The target was the ATP synthase epsilon chain of Idiomarina loihiensis, possibly represented by a single domain. The site joined several strands to an adjacent helical region and its loops, a surface rich in charged side chains with hydrophobic residues among them. The binder was an antibody Fv. Its heavy- and light-chain residues carry the prefixes H: and L:, target residues carry none, and numbering is sequential along each chain.

Target sequence: MATQTLNLDVVSAEDKLFSGVVQTVQVTGSEGELGIYPGHAPLLTKIKPGMVRYVSEAGDEELLYVAGGVLEVQPGHVIVLADVAVRGDELDLQEAEAAKKRAEEAIADSGSDVTYAEAIAELSRALAQIDIIRKLKR

Starting Fv: VH: EVQLVESGGGLVKPGGSLRLSCAASGYTVDDRPLHWVRQAPGKGLEWIGYIYASFGRIHYNEKFKTRFTISVDKAKNSAYLQMNSLRAEDTAVYYCTRGAGQRRILEYWGQGTLVTVSS VL: DIQMTQSPSSLSASVGDRVTITCRASEDIYDLLAWYQQKPGKVPKLLIYDASNLNTGVPSRFSGTGSGTDYTLTISSLQPEDVATYFCQQKVSRRLTFGQGTKLEIK

Structure prediction before any mutation:
């Protein structure tokens, strides 16, 4: 029996980062990790900065970073609408560590609830990128 | 089966230009980052840059950025390294290479093409 | 850029010896390190990826260890066919860098 599959689109404002047939999709949702399989019920939800992981038709695992956005699940089709999306192999540890350091400094210096919230969001994005880079080792 | 074949090397005078080709087979050349790496005689490996054509990404070692340009021709399933203002220290074997998946390990190497820059 | 420093730059050893080559990164590379073997007149060949995983077809006498900034390639019992130059490479940055190489000879 053939493995059941999904169509996946990962789209940002600037690009379609992936469009094709996949075996599985995993996405970081607002309430935790979501595994999307063929036959998954319809779903529309916000997603946090984090990973999109998919297994291609050839069996290769691919990782993407998304800076947040919306996940839409339809029968046989998954759409990730991201504000910003970057393929895992385009992330850079030196850049992500610098962003983390800037965010940590901004947290220490924040004088308002707004600047604090912005710094926490930046830290969350940097940590997500570092996590993805470490997972590319496998 | 993934294969990479370089061509276009040869003897060139200082100040000259040369375009190297990398013919890819067994995959579509713009689906993965394709790297250029060189090795001067008796020396180590030096990364030049890569192109990830499907996503419009090109990254260079700053040492080469002003003189070298990487490109892809999808129709010919090939990548190119345009080298300008060549110097004696650019004498090297030039490799194109591709990783397996996203891991930036350089598993697929061409045979290399020799560029000699000499008066 | 992340600088990779190999030691020694060359060595000679006898068949059967245990050989150790080290690689130090200028910052933590999270085990995202590859080792390559380049025999004279040949193209580089991947030996080890992610610091410790043997690539397919690599003899078990090769092993990799290390973490953080310090990594080691070991040949447990040197064979004549192991004459080569060995390179480490970090892959944590999209701007790849290689160690300068370690030339291994048989005495």

All structures and effects on binding came from computational prediction, not measurement. Each mutant was compared with the parent sequence, the best design up to that point.

H:Gln102Asn + H:Arg103Asp altered the CDR-H3 loop. H:Gln102 had lain against Glu62, Leu63, Asp89 and Leu136 and hydrogen-bonded to the Leu63 backbone, while H:Arg103 had bonded to the backbone of Leu136, Lys137 and Arg138. The modelled interface deteriorated sharply, and no reliable binding mode was found. Both replacements were shorter and probably could not reach these partners, and aspartate could not donate the arginine's hydrogen bonds.

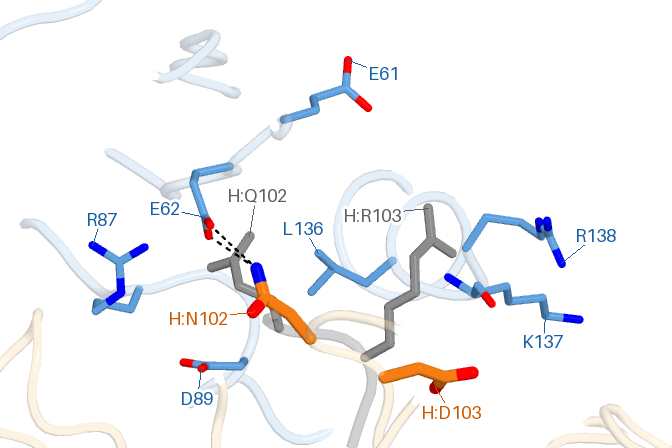
H:Gln102Asn + H:Arg103Asp near Glu62, Asp89 and Leu136 to Arg138, with old side chains in gray, new ones in orange and target residues in blue. Only one of the repeated predictions is pictured each time, with dashes for its possible hydrogen bonds; the discussion ignores those that don't recur across predictions.

In H:Pro33Ala + L:Tyr30Asn, the CDR-H1 proline had only grazed Asp89, and the CDR-L1 tyrosine had rested on Leu93. A large deterioration of the modelled interface followed, leaving the Fv without a dependable placement. Loss of aromatic cover over Leu93 or of the proline's rigidity could have been responsible.

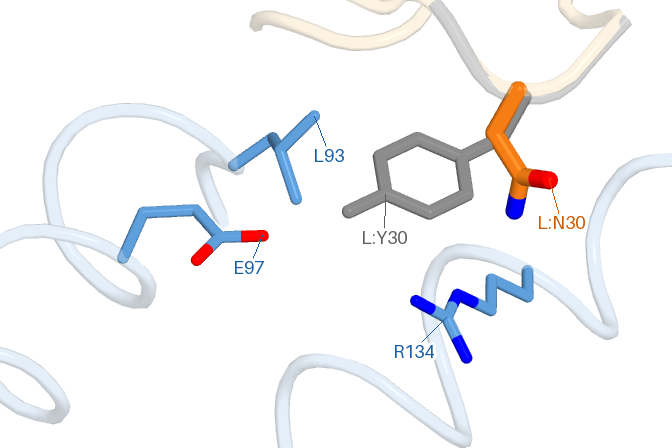
L:Tyr30Asn, overlaid on the parent's pose, beside Leu93, Glu97 and Arg134.

H:Arg32Tyr + L:Arg94His replaced two arginines. H:Arg32 in CDR-H1 had formed a salt bridge with Glu62, close to the like-charged Arg87. L:Arg94 in CDR-L3 had paired with Glu95 and hydrogen-bonded to Glu90 and Asp92. The modelled interface deteriorated severely, and the docking became uncertain. Removing two positive charges from an acidic surface was a plausible cause, although their contributions were not separated.

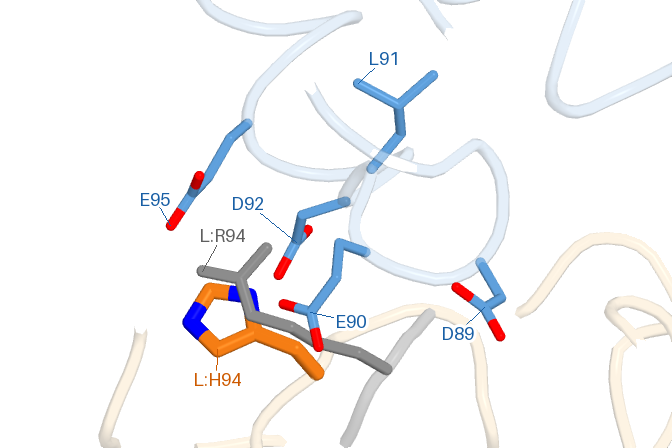
L:Arg94His beside Asp89, Glu90, Leu91, Asp92 and Glu95.

H:Arg104Leu changed a CDR-H3 residue that had hydrogen-bonded to the backbone of Asp89 and Leu91. With this single substitution the modelled interface deteriorated greatly, and no trustworthy complex emerged. Leucine has no side-chain donors for backbone carbonyls, which suggested that the arginine was an anchor.

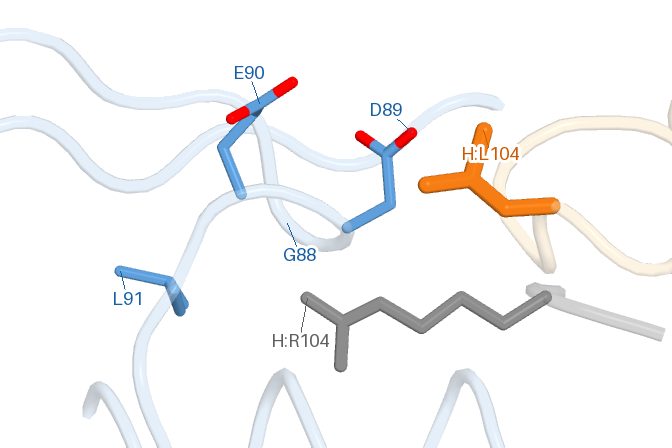
H:Arg104Leu next to Gly88, Asp89, Glu90 and Leu91.

H:Tyr52Val removed a CDR-H2 ring that had hydrogen-bonded to Arg87 and pressed against Arg87, Asp89 and Glu90. The modelled interface improved greatly, and the mutant became the parent sequence. Valine touched only Glu90, but H:Asp31 and H:Pro33 now engaged Arg87, and H:Phe55 reached Leu64. The bond from H:His59 to Glu90 and some H:Arg103 contacts were lost. The tyrosine may have crowded the site, with the smaller residue letting its neighbours settle closer.

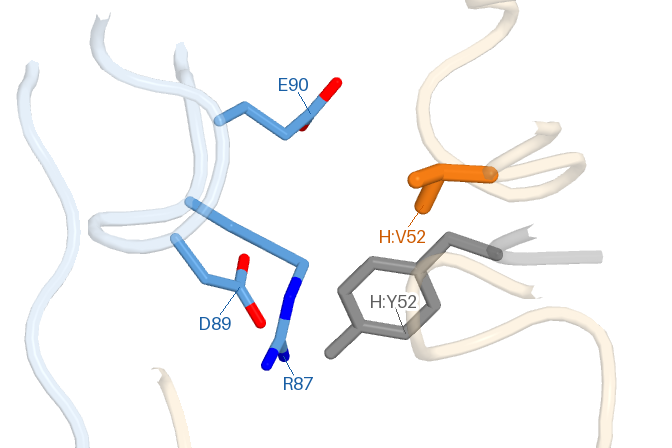
H:Tyr52Val facing Arg87, Asp89 and Glu90.

H:Thr28Asn + L:Leu32Glu combined a CDR-H1 position lacking stable target contact with a CDR-L1 leucine that had touched Leu93 and Lys137. The modelled interface improved, and both substitutions were carried forward. H:Asn28 remained out of contact, and L:Glu32 retained only Leu93. H:Tyr50 switched its hydrogen bond from Glu90 to the Asp89 backbone, H:His59 regained Glu90, and L:Val92 made a main-chain bond with Gln94, while H:Asp31 and H:Pro33 released Arg87. Glutamate may have suited the positive charge around Lys137, but no salt bridge appeared and neither substitution was tested alone.

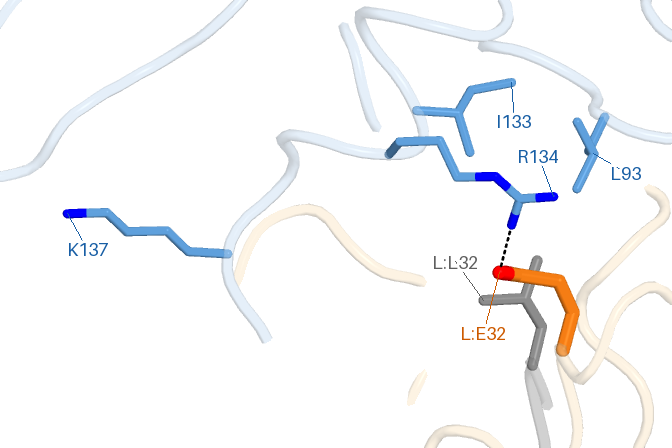
L:Leu32Glu among Leu93, Ile133, Arg134 and Lys137.

H:Asp31Ser + H:Pro33Ser modified CDR-H1, where the aspartate had brushed Arg87 and the proline had leaned on Asp89. The modelled interface was essentially unchanged, so the parent sequence was kept. Both serines made only marginal contact. New contacts from H:Ser54 to Arg87 and from H:Arg57 to Glu90 may have offset the loss of a bond between L:Ser93 and Gln94.

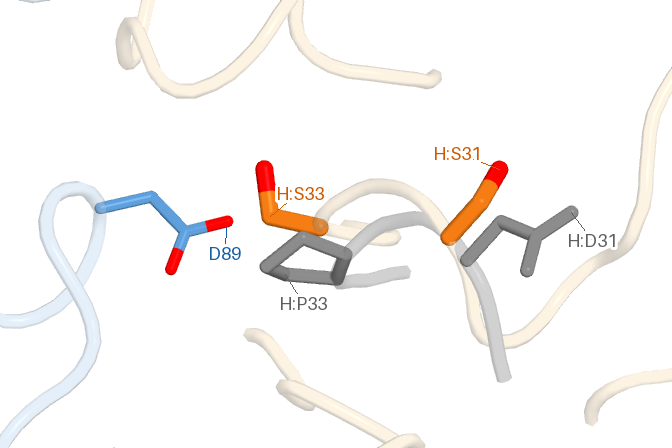
H:Asp31Ser + H:Pro33Ser near Asp89.

H:Pro33Ser alone again removed the proline lying on Asp89. The modelled interface held steady, and the substitution was not adopted. Serine hardly reached Asp89, and H:Gln102 also left that residue, although H:Gln102 gained a hydrogen bond to Glu62 and H:Ser54 one to Arg87. The proline thus appeared dispensable in this background.

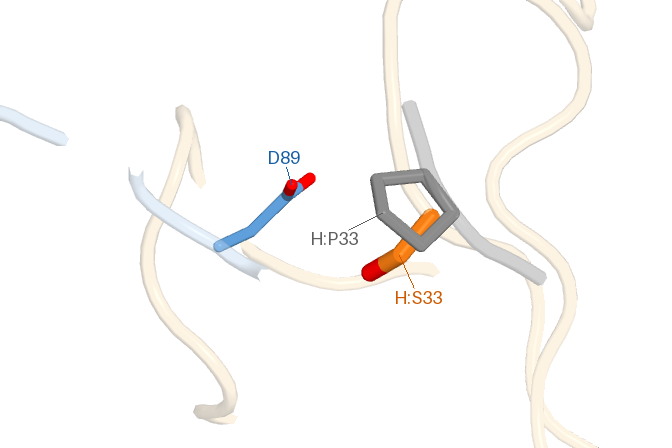
H:Pro33Ser beside Asp89.

H:Phe55Tyr + H:Arg57Tyr affected CDR-H2. The phenylalanine had nestled among Leu17, Phe18, Leu64, Ala85 and Arg87, and the arginine had bonded to the Ala85 backbone and formed a salt bridge with Glu90. Here the modelled interface deteriorated. H:Tyr55 kept only Leu17 and Arg87, while H:Tyr57 lay on Arg87 and Glu90 and bonded to the Arg87 backbone. A hydroxyl may have fitted the hydrophobic patch poorly, and a new salt bridge from L:Arg94 to Glu90 apparently did not make up for the lost contacts.

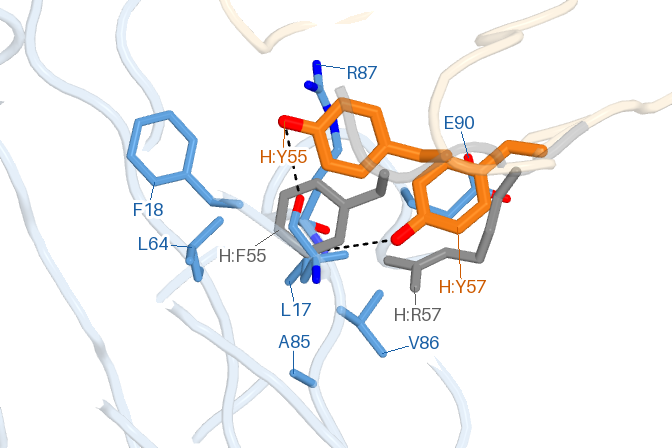
H:Phe55Tyr + H:Arg57Tyr against Leu17, Phe18, Leu64, Ala85, Arg87 and Glu90.

H:Ala100Gly + L:Tyr49Ile changed a CDR-H3 residue and a framework residue that had both contacted Arg138. The result was a steep deterioration of the modelled interface. Neither replacement held onto the target, and the salt bridge from H:Arg32 to Glu62 also vanished. The smaller side chains probably left Arg138 unsupported, and glycine may have loosened the loop.

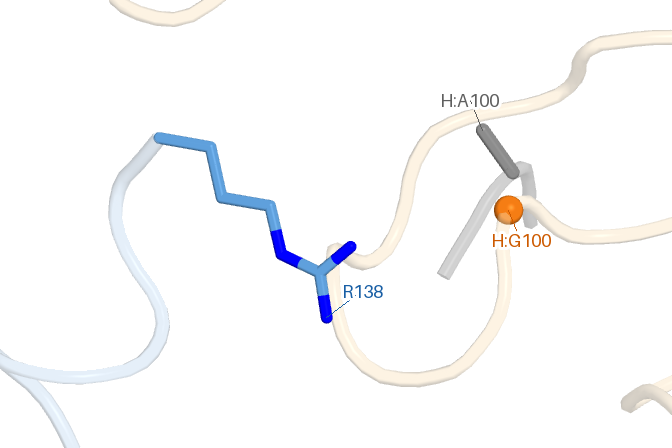
H:Ala100Gly near Arg138.

H:Asp31Ser alone replaced the aspartate that had lightly touched Arg87. The modelled interface deteriorated, even though the serine's backbone bonded to Arg87 and H:Arg57 gained contact with Glu90. The contacts did not explain this result, or why the same substitution had been neutral together with H:Pro33Ser.

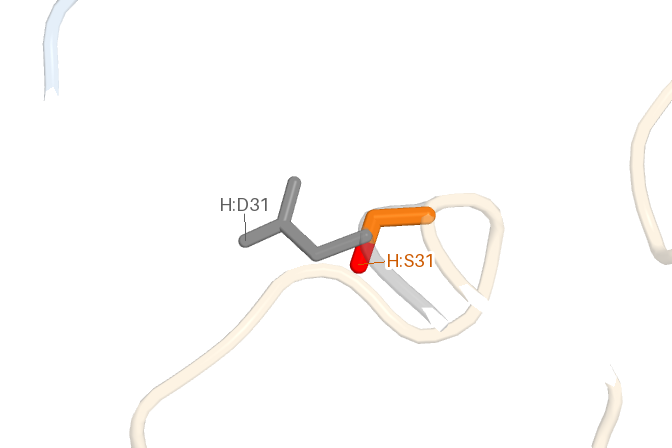
H:Asp31Ser, with no target residue close enough to be drawn.

H:Phe55Trp + L:Tyr30Arg exchanged the ring on the patch of Leu17, Phe18 and Leu64, along with the tyrosine that had covered Leu93 and Glu97. The modelled interface deteriorated markedly. Tryptophan kept most of the patch and bonded to target Tyr54 but lost Ala85. L:Arg30 stayed on Leu93 and paired with Glu97, while H:Arg32 lost Glu62. The larger ring may have shifted the heavy chain, or arginine may have covered Leu93 less well than tyrosine.

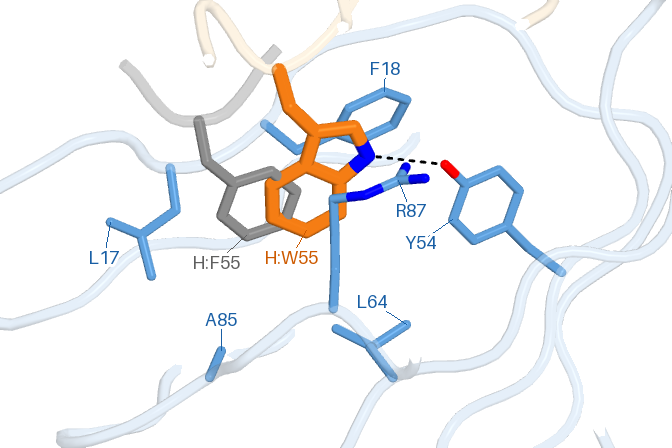
H:Phe55Trp among target Leu17, Phe18, Tyr54, Leu64, Ala85 and Arg87.

In H:Arg32Met + H:Ser54Gly, the arginine had been paired with Glu62 and the CDR-H2 serine had touched Phe18. The modelled interface deteriorated by a wide margin. Neither new residue kept a lasting contact. As with the earlier tyrosine at H:32, loss of the positive charge was a likely contributor, though added flexibility from glycine could not be excluded.

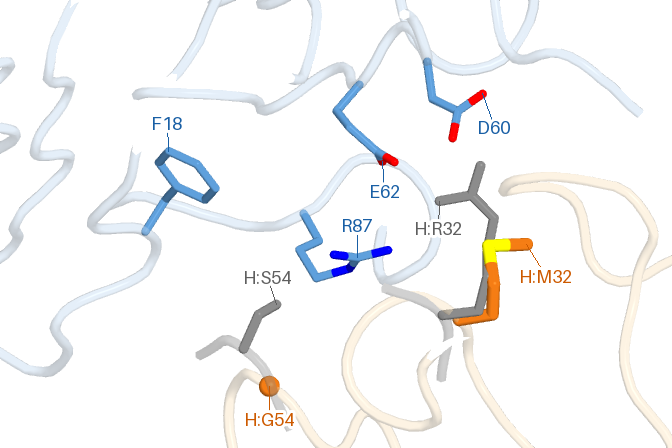
H:Arg32Met + H:Ser54Gly near Phe18, Asp60, Glu62 and Arg87.

H:Ala53Pro + L:Lys91Tyr involved positions in CDR-H2 and CDR-L3 that had made no persistent target contact. The modelled interface improved, and the mutant became the parent sequence. Both new residues also stayed off the target, and L:Ser93 lost its bond to Gln94, so contacts did not account for the gain. Proline may have stiffened its loop, or tyrosine may have improved packing within the Fv.

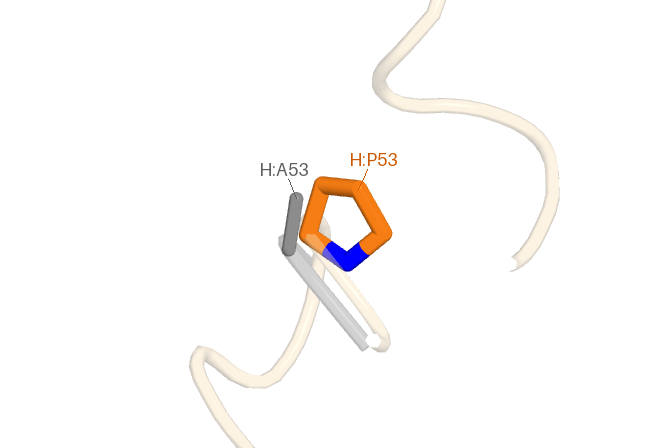
H:Ala53Pro, with no target residue within drawing range.

This mutant was the best design overall, carrying H:Thr28Asn + H:Tyr52Val + H:Ala53Pro + L:Leu32Glu + L:Lys91Tyr. Its interface was predicted with confidence and was greatly improved over that of the starting Fv.

Final Fv: VH: EVQLVESGGGLVKPGGSLRLSCAASGYNVDDRPLHWVRQAPGKGLEWIGYIVPSFGRIHYNEKFKTRFTISVDKAKNSAYLQMNSLRAEDTAVYYCTRGAGQRRILEYWGQGTLVTVSS VL: DIQMTQSPSSLSASVGDRVTITCRASEDIYDELAWYQQKPGKVPKLLIYDASNLNTGVPSRFSGTGSGTDYTLTISSLQPEDVATYFCQQYVSRRLTFGQGTKLEIK

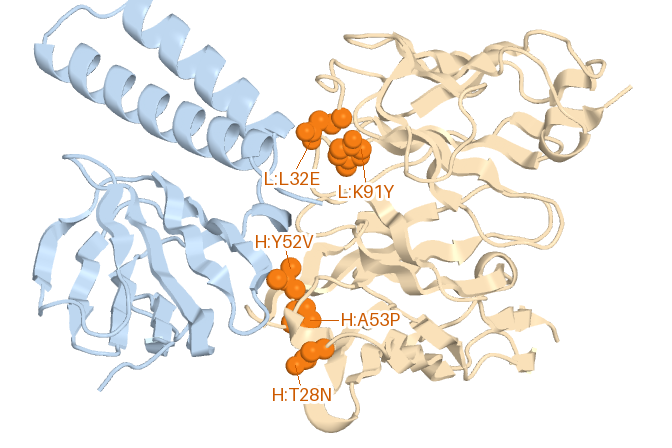
The final complex, with the target in pale blue, the binder in pale orange and side chains that differ from the start as orange spheres.

Overall, the predictions favored long hydrogen-bond donors against the target's acidic side chains and exposed backbone. The clearest case was H:Arg104 at Asp89 and Leu91. Paired substitutions also pointed to H:Arg32 at Glu62, H:Arg57 at Glu90, L:Arg94 at Glu95, and H:Gln102 and H:Arg103 across Leu63 and Leu136 to Arg138. On similarly paired evidence, the nonpolar contacts were best served by phenylalanine at H:55 on Leu17, Phe18 and Leu64, tyrosine at L:30 on Leu93, and H:Ala100 and L:Tyr49 against Arg138. Compact valine was strongly preferred to tyrosine at H:52, beside Glu90. The predictions disfavored removing the interface arginines, enlarging H:55, introducing glycine at contact positions in these loops, and replacing H:Asp31 with serine on its own. Extra contacts did not by themselves signal a better design.